# Substitutions in a nanobody directed at a Paramecium SCP2 domain-containing protein

The starting design is a nanobody (VHH) modelled against an SCP2 domain-containing protein from Paramecium, whose sequence here may represent a single domain. All structures and changes in binding come from computational prediction, and none is measured in the laboratory.

Target sequence: MHSDPIFVFMASKGLSDKLRKKVKGKICFKVIRGSEHKLWLIDIDSKKVIPDTSKDADTIFNIQDDDMVCFSKGQTNLRTLFMRKKLVIEGDFANAIRFTSDLLPKMPLL

Starting nanobody sequence: QVQLVETGGGLVQPGGSLRLSCTASGFPFSRNLMTWYRQAPGKQRELVAVIFTGDGTTNYTDSVRGRFTISRDNTKNMVYLQMNSLKPEDTAVYYCNVHGSDSWGQGTQVTVSS

Predicted structure:
């Protein structure tokens, strides 16, 4: 997935204090590209990013790979993607409001 | 425009080593997330390693952890992938990129065969 670097980097860098203050519980990103998907579980309490599981996720964001990359760059947000029917949410919807793009590692725009 | 040129691939026996190089231009190199991907025939391109050029933070996929080392040289706008203990499963075309770019180089072929 073209979005995989975001999650792999978060796993090494650790979760930001801002993310841990604004979001609680377990957030899974189910990133979709064609007929394939990749799961990334962000476990706020344990401060871990875990691949290939949605175990005990409070929210699962079903998002296209290209939209995840755009989100990570601050070019869109989860609320906008949801309103445009490009994001499907399982579980606690309020996490789509709390999880803003500034909580992810920031990358320069190309 | 983003331009990426990969070099250093070749044919090597199992257990061997190769060092890949990536020359990057057309973007601010020193504050970006640089990546190595690989693509085996009939498979999707998969992430191998990342490096943040700003502070040198790295990470790897589990299949290469402990065998591959990603590094950078910000003065030359280059990223490297040192590949040790190579296995037949590492056979692929290797690509470097900068996160968020749709521009890809030609890649460099790595073949691990006895």
């Amino acid at each position: 997935m073209h979005s995989d670097p975001i999650f792999v980097f978060m796993a090494s860098k650790g979760l930001s204090d801002k993310l841990r203050k604004k979001v609680k519980g377990k957030i899974c990103f189910k990133v979709i590209r064609g007929s394939e998907h990749k799961l990334w579980l962000i476990d706020i309490d344990s401060k871990k990013v875990i691949p290939d599981t949605s175990k005990d996720a409070d929210t699962i964001f079903n998002i296209q790979d290209d939209d995840m990359v755009c989100f990570s760059k601050g070019q869109t947000n989860l609320r906008t993607l949801f309103m445009r029917k490009k994001l499907v949410i399982e579980g606690d919807f309020a996490n789509a409001i709390r999880f803003t793009s500034d909580l992810l590692p920031k990358m320069p725009l190309l | 425009q983003v331009q990426l040129v990969e070099t250093g691939g070749g044919l090597v026996q199992p257990g061997g080593s190769l060092r890949l190089s990536c020359t990057a231009s057309g973007f601010p190199f020193s504050r970006n997330l640089m990546t190595w991907y690989r693509q085996a025939p009939g498979k999707q391109r998969e992430l191998v390693a990342v490096i943040f050029t700003g502070d040198g933070t790295t990470n790897y996929t589990d299949s290469v952890r402990g065998r591959f080392t990603i590094s950078r040289d910000n003065t030359k706008n280059m990223v490297y992938l040192q590949m040790n203990s190579l296995k037949p499963e590492d056979t692929a075309v290797y690509y470097c990129n900068v996160h968020g770019s749709d521009s890809w180089g030609q890649g460099t072929q790595v073949t691990v065969s006895s």

Residues are numbered sequentially along each chain, without an antibody numbering scheme.

The nanobody lies across a helix near the target's N-terminus. Its Leu33 and Thr35 (CDR1), Tyr37 and Leu47 (framework), and Val50 and Phe52 (CDR2) cover target Pro5, Val8 and Phe9. Further along CDR2, binder residues 55 to 59 meet target Ser12 and Lys13. In CDR3, His99 reaches target Ile6, Val69 and Ser72, while CDR1 also touches the target's C-terminal loop at Met107, Pro108 and Leu110.

Each mutant is made from, and compared with, the incumbent, meaning the best design up to that point. Substitutions always refer to the binder.

## p.Val50Leu

With p.Val50Leu in CDR2, computed binding goes up. Valine rests against target Pro5 and Val8, and leucine keeps both while extending to Phe9. The longer aliphatic side chain probably fills this nonpolar stretch of helix more completely. Elsewhere, binder Asn59 gains a hydrogen bond to target Ser12 and binder His99 reaches Pro5, while binder Arg31 loses its hold on Pro108. The mutant becomes the incumbent.

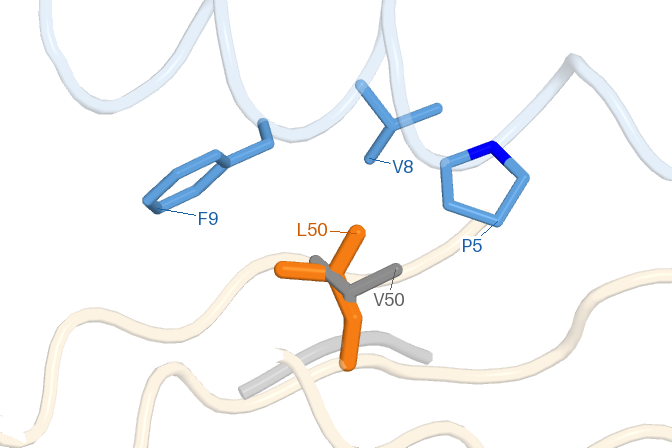
The p.Val50Leu site with target Pro5, Val8 and Phe9, showing the old side chain in gray, the new one in orange and target residues in blue. In every panel, a dashed line is a polar contact in that particular model; the text counts only contacts that most of the models share.

## p.Phe52Ile

The CDR2 substitution p.Phe52Ile is predicted to destabilize the complex severely. In the incumbent, Phe52 lies against target Phe9. The mutant cannot be placed reliably on the target, so its contacts are unknown. Isoleucine is still hydrophobic, but its short, branched shape may be a poor replacement for a flat ring facing another ring. Phe52 stays.

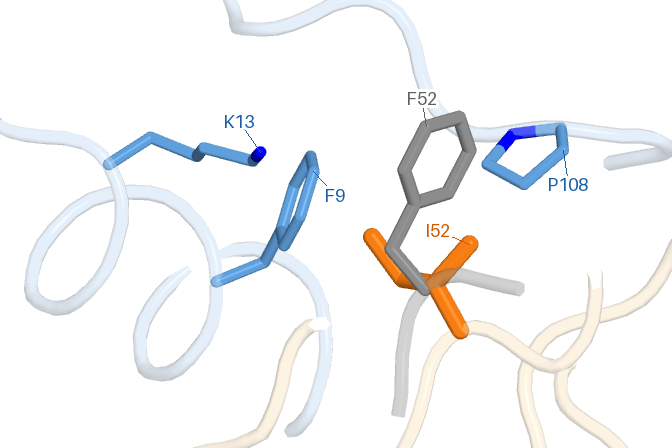
The p.Phe52Ile site with target Phe9, Lys13 and Pro108.

## p.Gly100Val

Computed binding goes down sharply with p.Gly100Val in CDR3. The glycine backbone forms a hydrogen bond with target Lys73, whereas the valine mutant yields no trustworthy model of the complex. Glycine allows close approach and backbone angles that other residues disfavor, and the loop may depend on either property. The incumbent is unchanged.

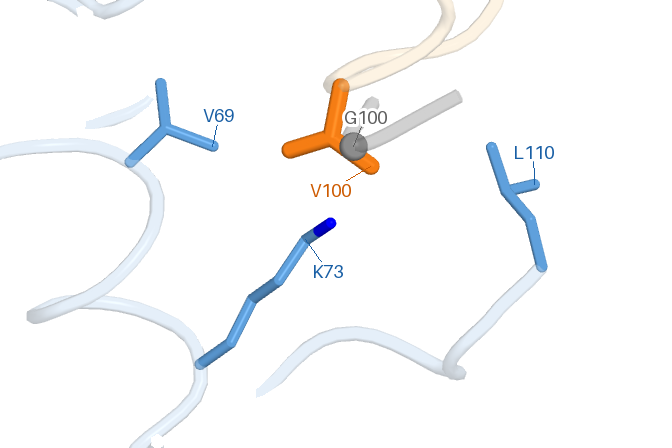
The p.Gly100Val site with target Val69, Lys73 and Leu110.

## p.His99Phe

The mutant carrying p.His99Phe in CDR3 is predicted to bind more tightly. Both rings contact target Pro5, Ile6, Val69 and Met107. These partners are all nonpolar, so the gain plausibly comes from replacing a polar imidazole with a ring that is easier to bury.

Binder Phe27 also gains contact with target Leu110, and binder Leu33 and Phe52 with target Pro108. In exchange, Leu33 leaves target Pro5, and binder Thr58 and Asn59 lose their hydrogen bonds to target Ser12. Phe99 is carried forward alongside Leu50.

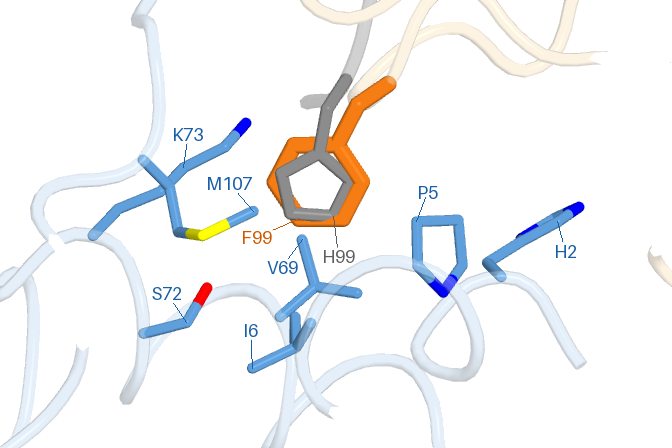
The p.His99Phe site with target His2, Pro5, Ile6, Val69, Ser72, Lys73 and Met107.

## p.Asn32Trp

Introducing p.Asn32Trp into CDR1 is predicted to weaken binding greatly. Asparagine only grazes target Pro108, Leu109 and Leu110, while tryptophan presses against them. Binder Leu33 shifts from target Pro108 to Met107, and binder Tyr37 gains contact with target Pro5 and a hydrogen bond to the His2 backbone. However, binder Phe27 loses target Leu110 and binder Thr57 loses target Phe9. The bulky indole may make its own contacts at the expense of the surrounding fit. Asn32 is retained.

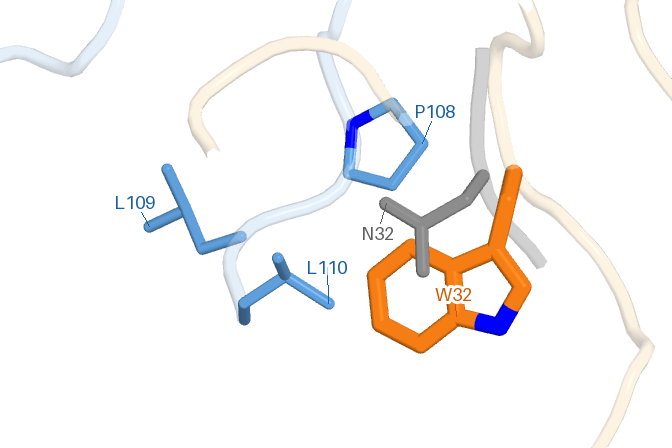
The p.Asn32Trp site with target Pro108, Leu109 and Leu110.

## p.Phe52Asn

With p.Phe52Asn, computed binding drops steeply. In the incumbent, the CDR2 phenylalanine now spans target Phe9 and Pro108, and the small, polar asparagine scarcely reaches either. Binder Thr57 also loses target Phe9, and binder Phe99 loses target Val69. Removing the ring appears to loosen the interface beyond the substituted site, and the mutant is set aside.

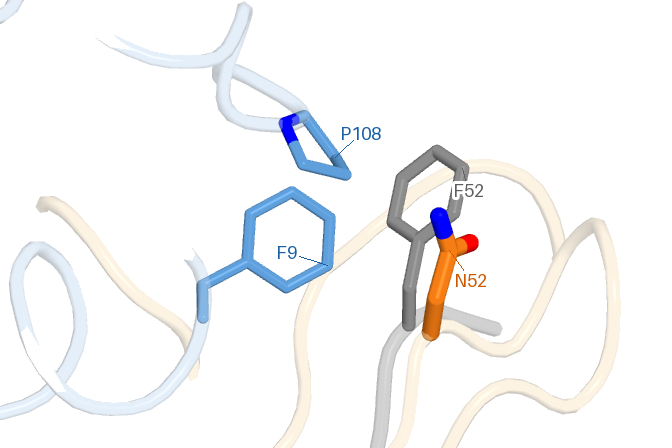
The p.Phe52Asn site with target Phe9 and Pro108.

## p.Phe52Leu

The p.Phe52Leu mutant is predicted to bind far more weakly. The phenylalanine contacts with target Phe9 and Pro108 give way to a complex too uncertain to interpret. Together with the isoleucine and asparagine results, this suggests that hydrophobicity alone is insufficient here and that the size or flat face of the ring matters. The incumbent keeps Phe52.

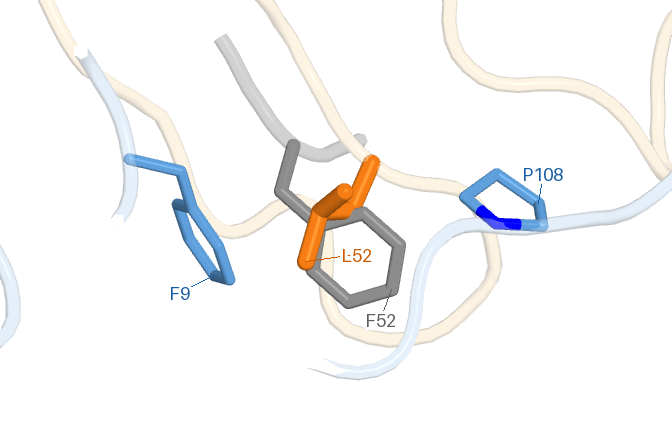
The p.Phe52Leu site with target Phe9 and Pro108.

## p.Thr57Ser

In CDR2, p.Thr57Ser is predicted to destabilize the complex markedly. Threonine sits against target Phe9 and Lys13 and forms a hydrogen bond with the lysine, whereas serine retains only a faint contact with Lys13. Both residues carry a hydroxyl, so the missing methyl group is the likely cause: it offers nonpolar surface and helps hold the side chain in one orientation. Thr57 stays.

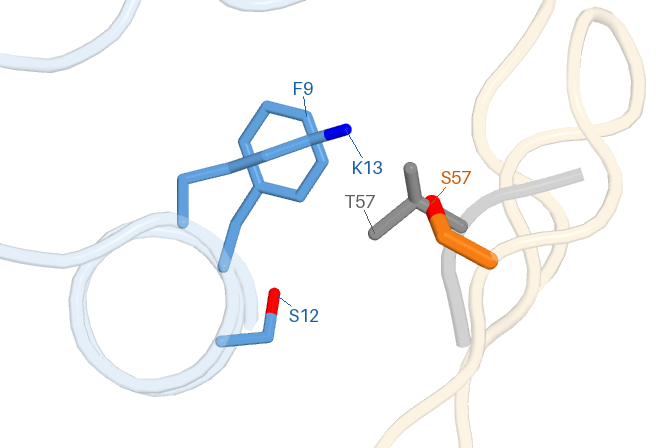
The p.Thr57Ser site with target Phe9, Ser12 and Lys13.

## p.Gly100Arg

Computed binding goes down with p.Gly100Arg. In this incumbent, the CDR3 glycine lies only loosely near target Lys73 and Leu110. Arginine forms hydrogen bonds to the backbone of target Ser72, Met107 and Pro108, and lies along Lys73 and Met107. Binder Asn59 regains its bond to target Ser12, but binder Phe99 loses target Val69.

The added bonds do not explain the decline. As with valine, a side chain here may disturb the loop that positions residue 99. Gly100 is kept.

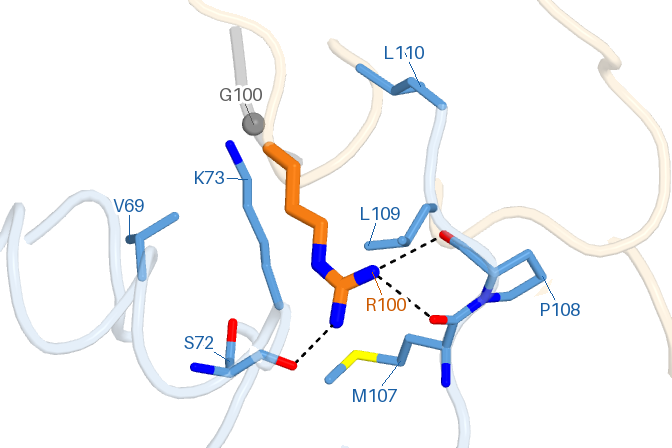
The p.Gly100Arg site with target Val69, Ser72, Lys73, Met107, Pro108, Leu109 and Leu110.

## p.Asp102Ser

The CDR3 substitution p.Asp102Ser is predicted to stabilize the complex. Aspartate forms a hydrogen bond with target His2, while serine has no persistent partner on the target. The contacts do not account for the gain, although a small neutral residue may be easier to accommodate at this edge than a carboxylate. Ser102 joins Leu50 and Phe99 in the incumbent.

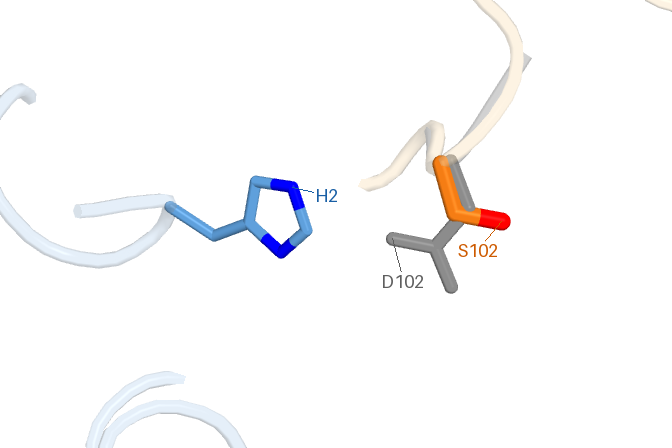
The p.Asp102Ser site with target His2.

## p.Thr35Lys

With p.Thr35Lys in CDR1, the nanobody is predicted to bind much more weakly. Threonine nestles against target Pro5, and no dependable binding arrangement emerges for the lysine mutant. A long, charged side chain probably finds neither room nor a compensating charge beside the proline. The substitution is dropped.

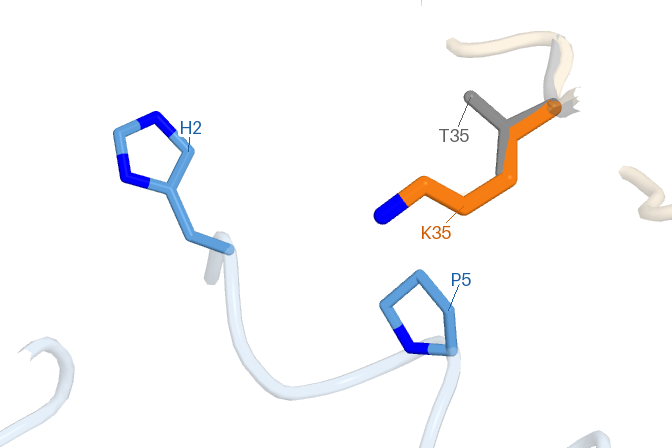
The p.Thr35Lys site with target His2 and Pro5, with the mutant laid onto the earlier design's pose.

## p.Thr57Glu

Computed binding falls a long way with p.Thr57Glu. Glutamate keeps the contact with target Phe9 and replaces threonine's packing and hydrogen bond at Lys13 with a salt bridge. Binder Asn59 also gains a hydrogen bond to target Ser12. Yet binder Leu33 and Leu50 both lose target Phe9, and binder Thr35 loses target Pro5. The charge pair apparently cannot compensate for a looser nonpolar center, and Thr57 remains.

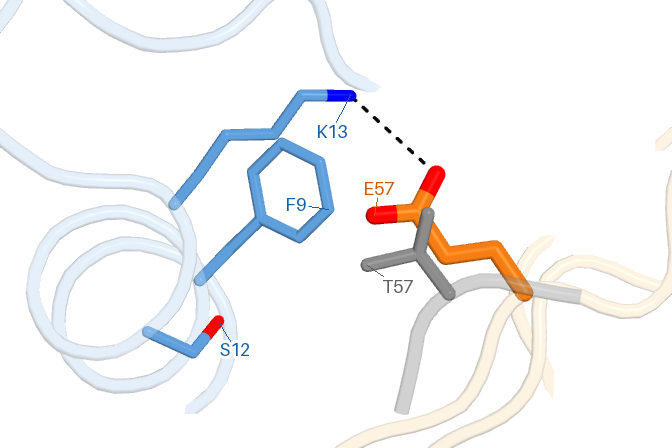
The p.Thr57Glu site with target Phe9, Ser12 and Lys13.

## p.Asn59Gly

The p.Asn59Gly mutant, altered in CDR2, is predicted to bind more tightly. Asparagine contacts target Val8 and Ser12 and forms a hydrogen bond to the Val8 backbone, while glycine merely brushes these residues. The backbone of binder Thr58 recovers its hydrogen bond to target Ser12, and binder Thr57 loses its bond to target Lys13. Removing the side chain may let this strand settle better against the helix. The mutant becomes the incumbent.

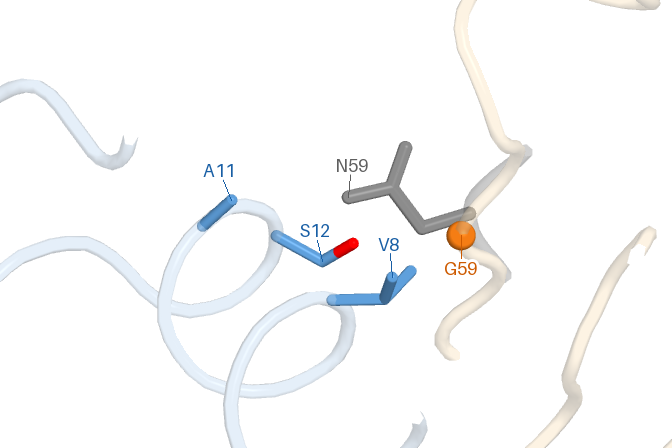
The p.Asn59Gly site with target Val8, Ala11 and Ser12.

## p.Phe27Tyr

In CDR1, p.Phe27Tyr is predicted to destabilize the complex. Phenylalanine rests on target Leu110, but tyrosine makes only marginal contact, and a new contact between binder Thr57 and target Ser12 does not make up the difference. The added hydroxyl may displace the ring from its nonpolar partner. Phe27 is retained.

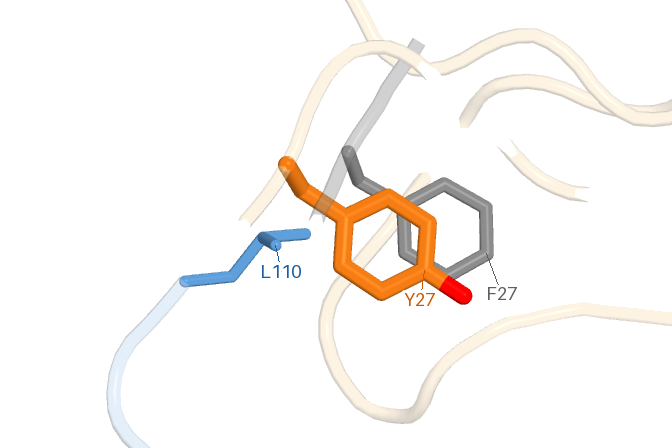
The p.Phe27Tyr site with target Leu110.

## p.Leu33Lys

Computed binding goes down drastically with p.Leu33Lys in CDR1. Leucine bridges target Phe9 and Pro108, linking the helix to the C-terminal loop. The lysine mutant has no well-defined position on the target. Burying a charge between these nonpolar residues is probably costly, and the incumbent keeps Leu33.

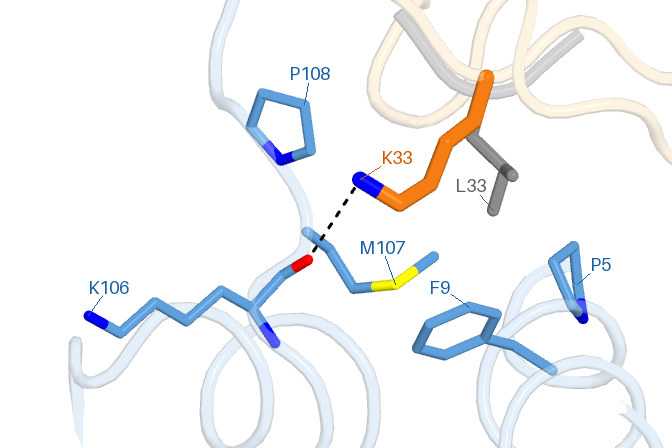
The p.Leu33Lys site with target Pro5, Phe9, Lys106, Met107 and Pro108.

## p.Thr57Glu with Gly59 present

On the incumbent that now carries Gly59, p.Thr57Glu is predicted to weaken binding, though less severely than before. Threonine contacts target Phe9, while glutamate only skims Phe9 and Lys13 and forms no salt bridge. Binder Asp55 loses its own salt bridge to target Lys13, binder Thr58 its bond to Ser12, and binder Leu33 its contact with Phe9. Considered with the serine result, this suggests that threonine's compact, branched shape suits the site. Thr57 stays.

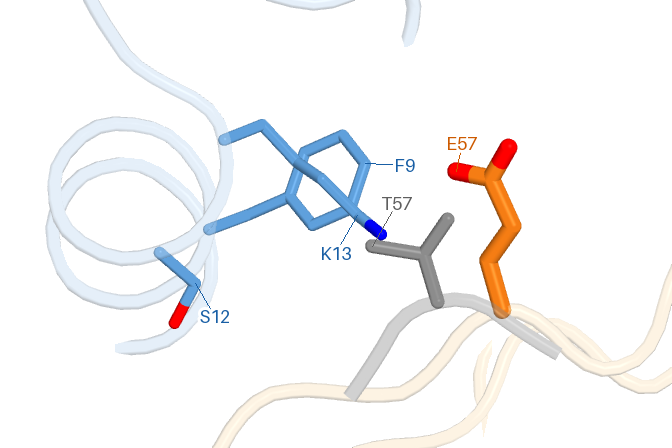
The p.Thr57Glu site in the Gly59 background, with target Phe9, Ser12 and Lys13.

## p.Arg31Val

Computed binding is essentially unchanged by p.Arg31Val in CDR1. Arginine and valine both make only glancing contact with target Pro108, consistent with a peripheral position that contributes little. The incumbent stands.

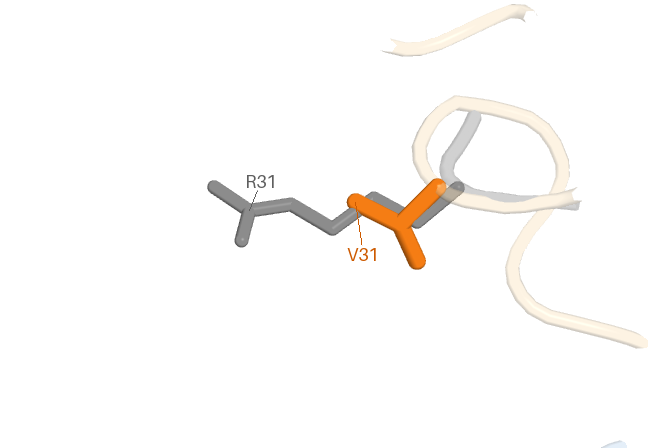
The p.Arg31Val site, with no target residue close enough to be drawn.

## The resulting design

The best design is p.Val50Leu + p.Asn59Gly + p.His99Phe + p.Asp102Ser. It is predicted to bind far more tightly than the starting nanobody, and its interface is modelled with confidence.

Final nanobody sequence: QVQLVETGGGLVQPGGSLRLSCTASGFPFSRNLMTWYRQAPGKQRELVALIFTGDGTTGYTDSVRGRFTISRDNTKNMVYLQMNSLKPEDTAVYYCNVFGSSSWGQGTQVTVSS

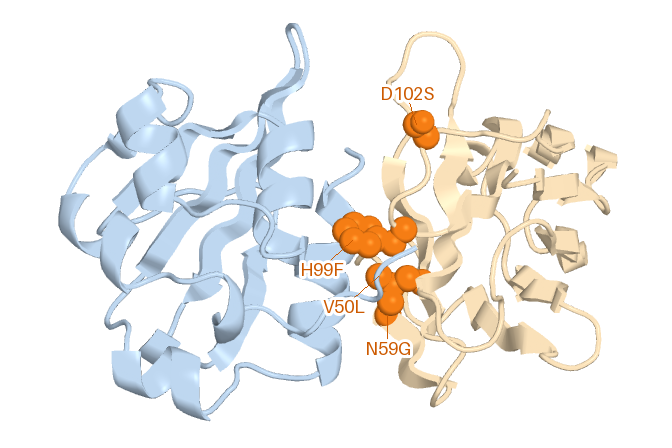
The whole final complex, with the target in pale blue, the binder in pale orange and side chains that differ from the start as orange spheres.

## What the predictions favor against this target

The predictions favor close nonpolar coverage of the target helix at Pro5, Val8 and Phe9, extending to Pro108. On the binder, this means leucine at 33 and 50, phenylalanine at 52, and threonine at 35 and 57, supported by framework Tyr37 and Leu47. Binder Phe99 suits the hydrophobic patch formed by target Pro5, Ile6, Val69 and Met107, while binder Phe27 and Val98 cover target Leu110.

Polar contacts lie around this center, including the salt bridge from binder Asp55 to target Lys13 and the hydrogen bond from the binder Thr58 backbone to target Ser12. Small residues are favored at several flanking binder positions: glycine at 59 and 100, and serine at 102. Position 31 accepts either arginine or valine.

The changes to avoid are lysine at binder positions 33 or 35, loss of the ring at 52, serine or glutamate at 57, tyrosine at 27, and added bulk at 32 or 100. In these models, a new hydrogen bond or salt bridge is a poor trade when the surrounding nonpolar fit loosens.